Nanobody variants against a TusA family sulfurtransferase

The target was a sulfurtransferase TusA family protein from Tistrella.

Target sequence: MKPSADRFLDVTHDVCPMTFVKTKLMIGKMSGGQIGEVRLKAGEPLENVPRSVVELGHQIVDLSAETDTPDVWRLTFRIAGG

Starting nanobody, numbered sequentially like the target: EVQLLESGGGLVQPGGSLRLSCAASGRTFSNYILAWFRQAPGKERELVSEINRGGRTVYADSVKGRFTISRDNSKNTLYLQMNSLKPEDTAVYYCNALRYTPNSFSMYWGQGTLVTVSS

In silico complex, binder last:
Amino acid sequence: MKPSADRFLDVTHDVCPMTFVKTKLMIGKMSGGQIGEVRLKAGEPLENVPRSVVELGHQIVDLSAETDTPDVWRLTFRIAGG
Amino acid sequence: EVQLLESGGGLVQPGGSLRLSCAASGRTFSNYILAWFRQAPGKERELVSEINRGGRTVYADSVKGRFTISRDNSKNTLYLQMNSLKPEDTAVYYCNALRYTPNSFSMYWGQGTLVTVSS
Repeated sequence: MKPSADRFLDVTHDVCPMTFVKTKLMIGKMSGGQIGEVRLKAGEPLENVPRSVVELGHQIVDLSAETDTPDVWRLTFRIAGG
Repeated sequence: EVQLLESGGGLVQPGGSLRLSCAASGRTFSNYILAWFRQAPGKERELVSEINRGGRTVYADSVKGRFTISRDNSKNTLYLQMNSLKPEDTAVYYCNALRYTPNSFSMYWGQGTLVTVSS
């Protein structure tokens, strides 16, 4: 069960490193306990963005392909309270 | 660490069938989301199908109704049954396994198996 996002970011039209840069900027505007959601493409973003979220100390809540656009994935994560 | 090895690729005529297998070693598949990707010459690698830990499946539109993904956790093996093959299905097919917990993320790729569909 995926919680509602406090902030949403779509990077499906970006290439690395911009996918990670935008994700980090969004995270920087968030407080502990908040939920972020990133829409990203399969391939390099799918490998790098969830890894980066964990490396920044935050928690993955859900990661799954969209049913109607399976080359697009949704990453949901929770900001660590510190 | 997980090591993935694909097999079952080959040359087949249009309309034919192939079954790909991906065997895992090191760790069990049971906690992984598993997927098949493919890459045709000159194209980006694309998702073909994925199957989550609970067995929910997702398919690319181009393969729906023709391909079936399945997993056998007791054999640590992922399968792709490919029916009604078309020349457009020609590609190197890659096994992919990913796992996450709230505090960790890992993703592994196989070396690929070539499928050629030629009339």

All structures and binding effects described here were computed, and none was observed experimentally.

Variant 1. L98H, in CDR3 of the nanobody, was predicted to be damaging. Leucine at this position packed against W73, a strand residue of the target, and histidine did too. The contacts alone did not account for the difference, though a polar imidazole may be a poorer partner than leucine for this hydrophobic surface. The starting design remained the parent, the best design so far and the basis for the next edit.

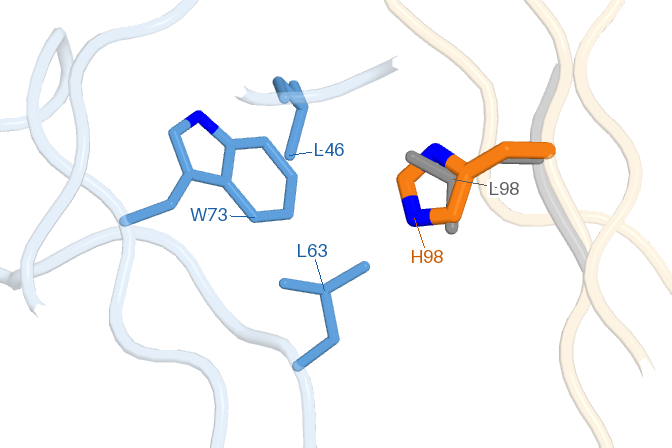
Close-up of nanobody edit L98H with target L46, L63 and W73, showing the old side chain in gray, the new one in orange and the target's residues in blue. Here and below, any dashes link polar atoms that lie close in one sampled model; the description keeps to bonds found in a majority of the models.

Variant 2. P102T, also in CDR3, reduced predicted binding. Proline lay against target Q59 and made a backbone-to-backbone hydrogen bond with target I60, and threonine preserved that arrangement. Since no contact was lost, one possible explanation is that the proline ring restrained the loop in a shape suited to meeting the target strand. P102 was retained.

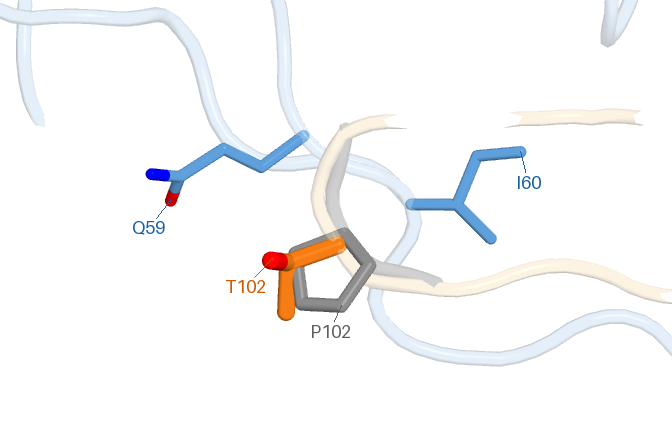
Close-up of nanobody edit P102T with target Q59 and I60.

Variant 3. For E50Y, in CDR2, the predicted effect was positive. Glutamate had rested on target W73, while tyrosine kept that contact and also reached target A65. Covering a carboxylate with a largely nonpolar surface costs it favorable interactions with water, so removing the charge was a plausible source of the gain. Whether the A65 contact helped could not be judged from this variant alone. E50Y was carried forward in the new parent.

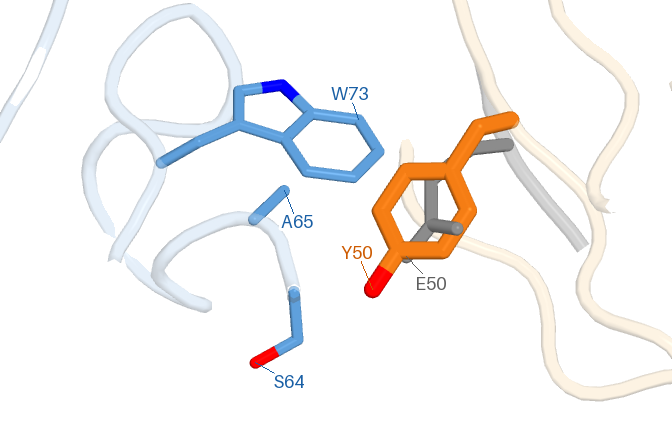
Close-up of nanobody edit E50Y with target S64, A65 and W73.

Variant 4. Y100L, in CDR3, was predicted to be severely damaging. In the parent, Y100 lay across target I60, D62 and L63 and formed a hydrogen bond to the L63 backbone. With leucine, the complex could not be modelled reliably, so there were no new contacts to interpret. Leucine is hydrophobic but lacks the flat ring and hydroxyl of tyrosine, and either might have been needed along this strand. The edit was dropped.

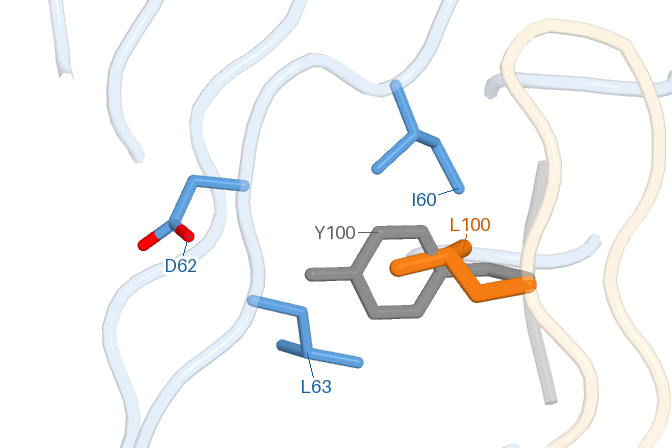
Close-up of nanobody edit Y100L with target I60, D62 and L63.

Variant 5. With F105E, in CDR3, predicted binding fell sharply. The phenylalanine had packed against E47, P50 and R51 on a target helix and against I60 on a target strand. The glutamate variant had no dependable binding geometry. Although target R51 might have offered a salt bridge, the likelier consequences were the loss of a broad nonpolar contact and an unfavorable charge near target E47. The parent kept F105.

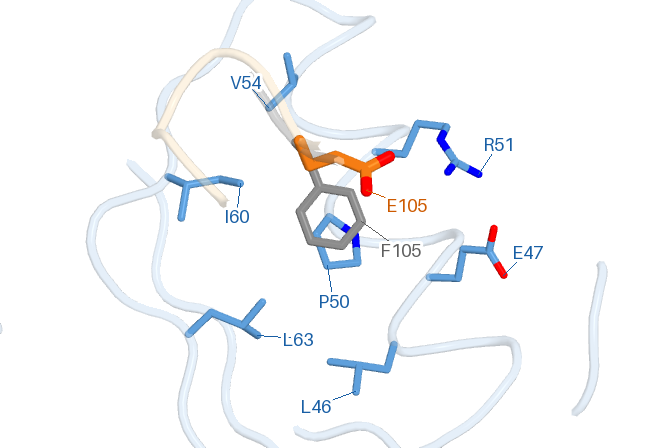
Close-up of nanobody edit F105E, laid onto the parent's pose, with target L46, E47, P50, R51, V54, I60 and L63.

Variant 6. Y100S had a strongly negative predicted effect and was discarded. The tyrosine's packing on target I60, D62 and L63 and its bond to the L63 backbone gave way to a model too uncertain to read. Serine has a hydroxyl, but holds it close to the main chain and supplies little packing surface. This suggested that a hydroxyl was insufficient without the length and bulk of the ring.

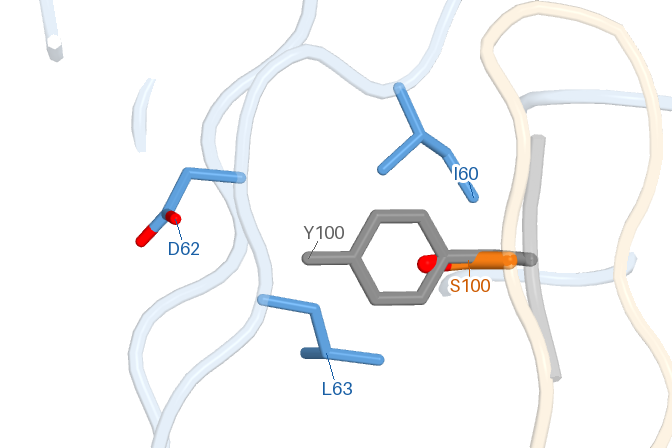
Close-up of nanobody edit Y100S with target I60, D62 and L63.

Variant 7. M107D, in CDR3, greatly reduced predicted binding. Methionine had packed against the target helix at L46 and E47, whereas the aspartate variant could not be placed on the target with confidence. A short, charged side chain would cover target L46 poorly and could repel target E47. The loss of nonpolar bulk and the added charge could not be separated here. M107 stayed.

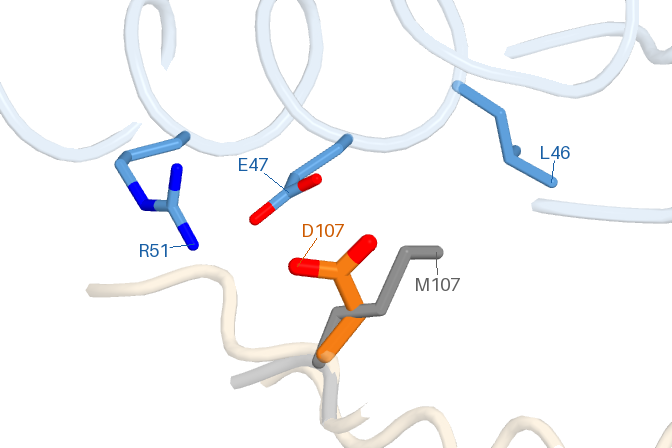
Close-up of nanobody edit M107D, laid onto the parent's pose, with target L46, E47 and R51.

Variant 8. F105Y was predicted to be tolerated, with essentially no change in binding. Tyrosine preserved the packing on target E47, P50, R51 and I60, added contact with target L63, and formed a hydrogen bond to the backbone of target L46. The new bond may only have repaid the cost of taking a hydroxyl out of water. The aromatic ring common to both residues appeared to matter more, and the parent was kept.

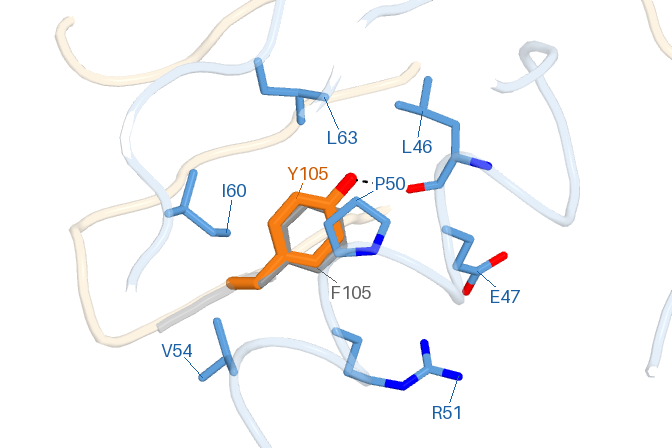
Close-up of nanobody edit F105Y with target L46, E47, P50, R51, V54, I60 and L63.

Variant 9. The predicted effect of Y100V was strongly negative. Valine still touched target I60 but lost the packing on target D62 and L63 and the hydrogen bond to the L63 backbone. Elsewhere, nanobody Y50 gained a hydrogen bond to the backbone of target A65, while nanobody framework residue W109 lost one that it made to target E47 in the parent. Valine was probably too short to span the strand, and the changes elsewhere suggested a wider shift of the interface. The edit was not kept.

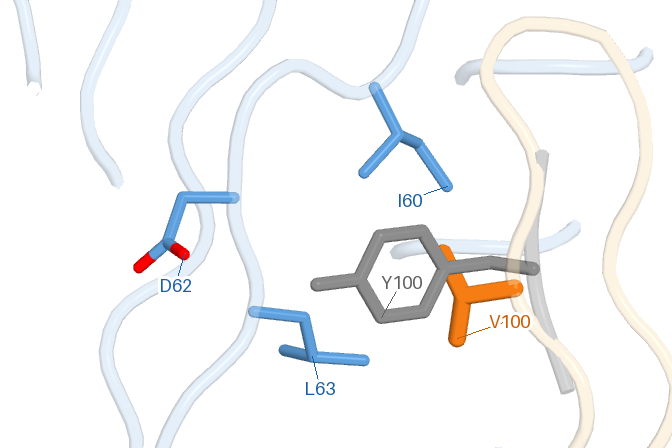
Close-up of nanobody edit Y100V with target I60, D62 and L63.

Variant 10. Predicted binding was reduced by F105I. Isoleucine maintained contact with target P50, R51 and I60 but no longer packed on target E47, and the hydrogen bond from nanobody W109 to that residue also disappeared. The setback was smaller than with glutamate. Nonpolar character therefore seemed to meet part of this site's needs, with an aromatic ring covering it more fully. F105 was again retained.

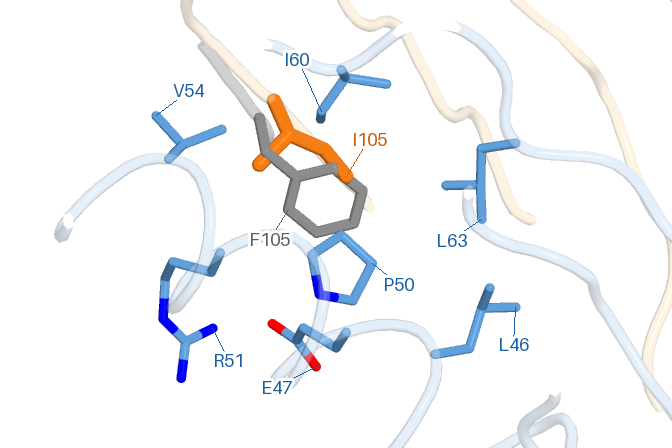
Close-up of nanobody edit F105I with target L46, E47, P50, R51, V54, I60 and L63.

Variant 11. I33L, in CDR1, left predicted binding about the same. Isoleucine only grazed target L63 and W73, while leucine packed more substantially on W73. The two isomers have similar size and hydrophobicity, which may explain why the closer contact brought no clear benefit. The parent was unchanged.

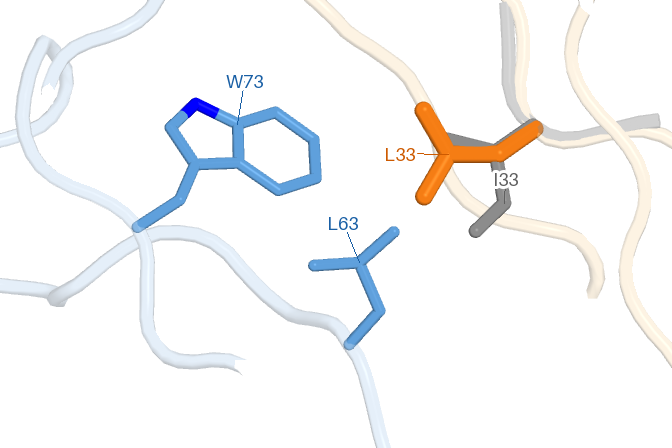
Close-up of nanobody edit I33L with target L63 and W73.

Variant 12. T101G, in CDR3, was predicted to be damaging. Threonine and glycine each made only marginal contact with target I60, so the contacts offered no explanation. The position lies between nanobody Y100 and P102, both hydrogen-bonded to the target backbone, and glycine may have made this stretch too flexible. T101 stayed in place.

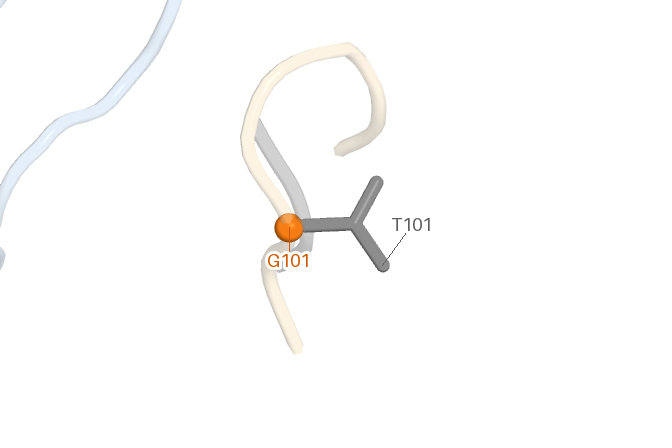
Close-up of nanobody edit T101G, with no target residue near enough to be drawn.

Variant 13. Y100I caused a large drop in predicted binding and was set aside. No trustworthy arrangement emerged to replace the tyrosine's packing on target I60, D62 and L63 or its bond to the L63 backbone. Together with leucine, serine and valine, this suggested that neither aliphatic bulk nor a small polar group could stand in for tyrosine. Phenylalanine was not tried, so the separate contributions of ring and hydroxyl remained unresolved.

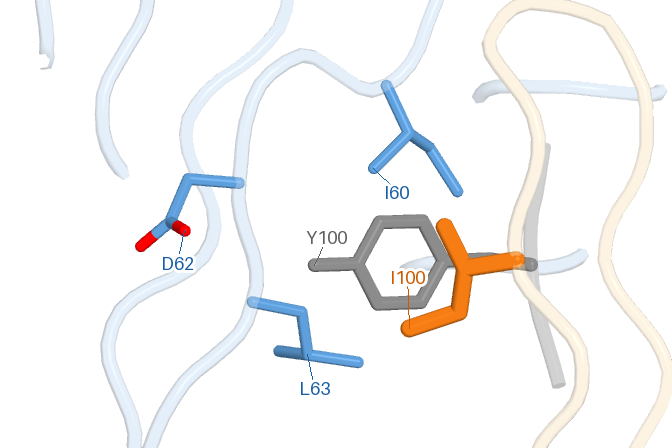
Close-up of nanobody edit Y100I with target I60, D62 and L63.

Variant 14. For Y59W, in CDR2, predicted binding was essentially unchanged. Both tyrosine and tryptophan merely brushed P70, in a target loop. The larger ring gained no packing, consistent with a position at the edge of the interface. The edit was not carried forward.

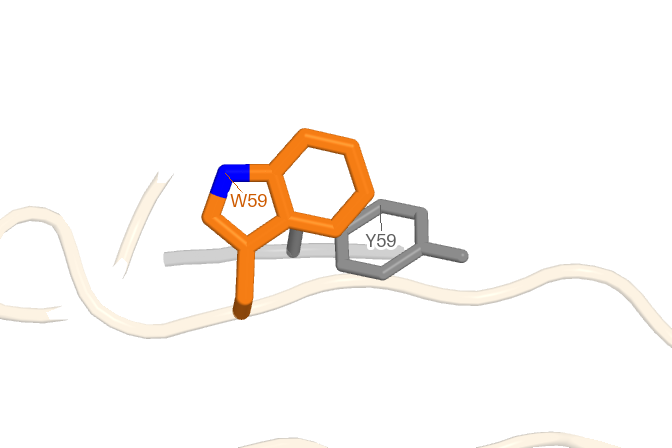
Close-up of nanobody edit Y59W, with no target residue near enough to be drawn.

Variant 15. Y50V, in CDR2, was predicted to be advantageous. Valine kept the packing on target W73 and gave up the tyrosine's contact with target A65, which was evidently dispensable. Across glutamate, tyrosine and valine, the predictions improved as the side chain lost first its charge and then its polar hydroxyl and bulky ring. A compact nonpolar residue may simply have fitted best beside target W73. This variant became the parent.

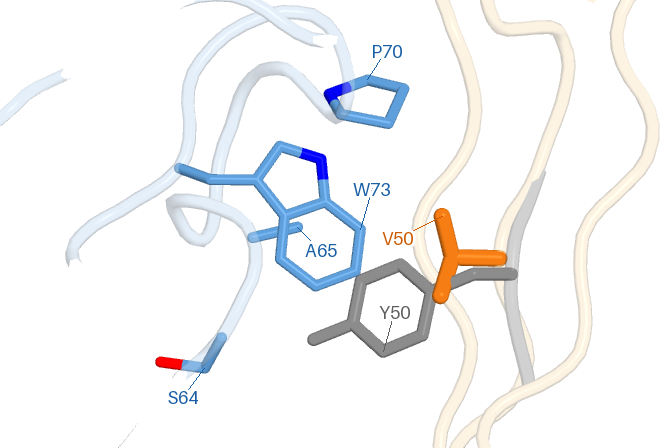
Close-up of nanobody edit Y50V with target S64, A65, P70 and W73.

Variant 16. S104M, in CDR3, was predicted to be tolerated but offered no gain. Serine lay at the fringe of target V54 and I60, and methionine approached them just as loosely. Extra hydrophobic length probably did little because it found no surface to settle against. S104 was retained.

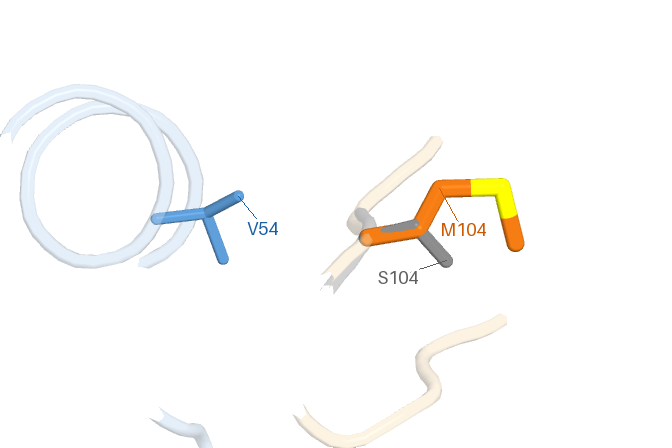
Close-up of nanobody edit S104M with target V54.

The best design overall was variant 15, which differed from the start only by E50V, reached by way of tyrosine. Its predicted binding was greatly improved over the starting design, and its interface was modelled with confidence.

Final nanobody: EVQLLESGGGLVQPGGSLRLSCAASGRTFSNYILAWFRQAPGKERELVSVINRGGRTVYADSVKGRFTISRDNSKNTLYLQMNSLKPEDTAVYYCNALRYTPNSFSMYWGQGTLVTVSS

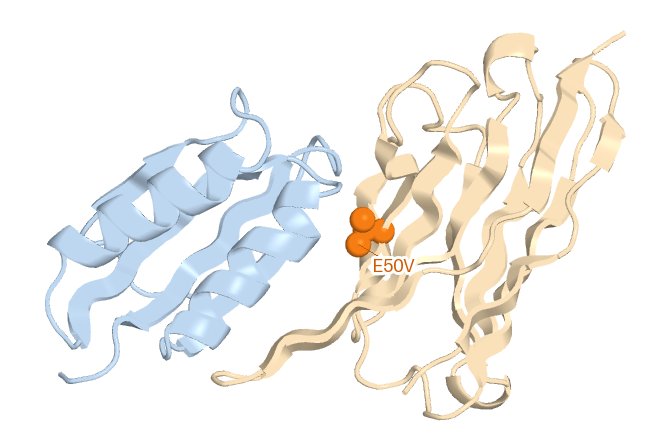
The whole final complex, with the target in pale blue, the nanobody in pale orange and the side chain that differs from the start as orange spheres.

Against this target, the predictions favored a CDR3 that engaged both the strand from Q59 to L63 and the helix bearing L46, E47, P50 and R51. On the strand, they favored nanobody Y100 for its packing and its bond to the target L63 backbone, with T101 and P102 preserved beside it. On the helix, they favored an aromatic residue at nanobody position 105, either phenylalanine or tyrosine, and methionine over aspartate at 107.

Around target W73, the preference was for nonpolar side chains, with valine at nanobody position 50 and leucine at 98. The nanobody's F37, L47, V58 and A60 extended the final interface over target loop residues A42 and P70, and its W109 hydrogen-bonded to target E47, but none of these was varied.

The predictions argued against acidic residues at nanobody positions 50, 105 and 107, histidine at 98, small or aliphatic replacements for Y100, isoleucine at 105, and edits likely to loosen the loop at 101 and 102. The substitutions tried at peripheral positions 33, 59 and 104 were tolerated, but an added contact or a larger side chain did not by itself improve predicted binding.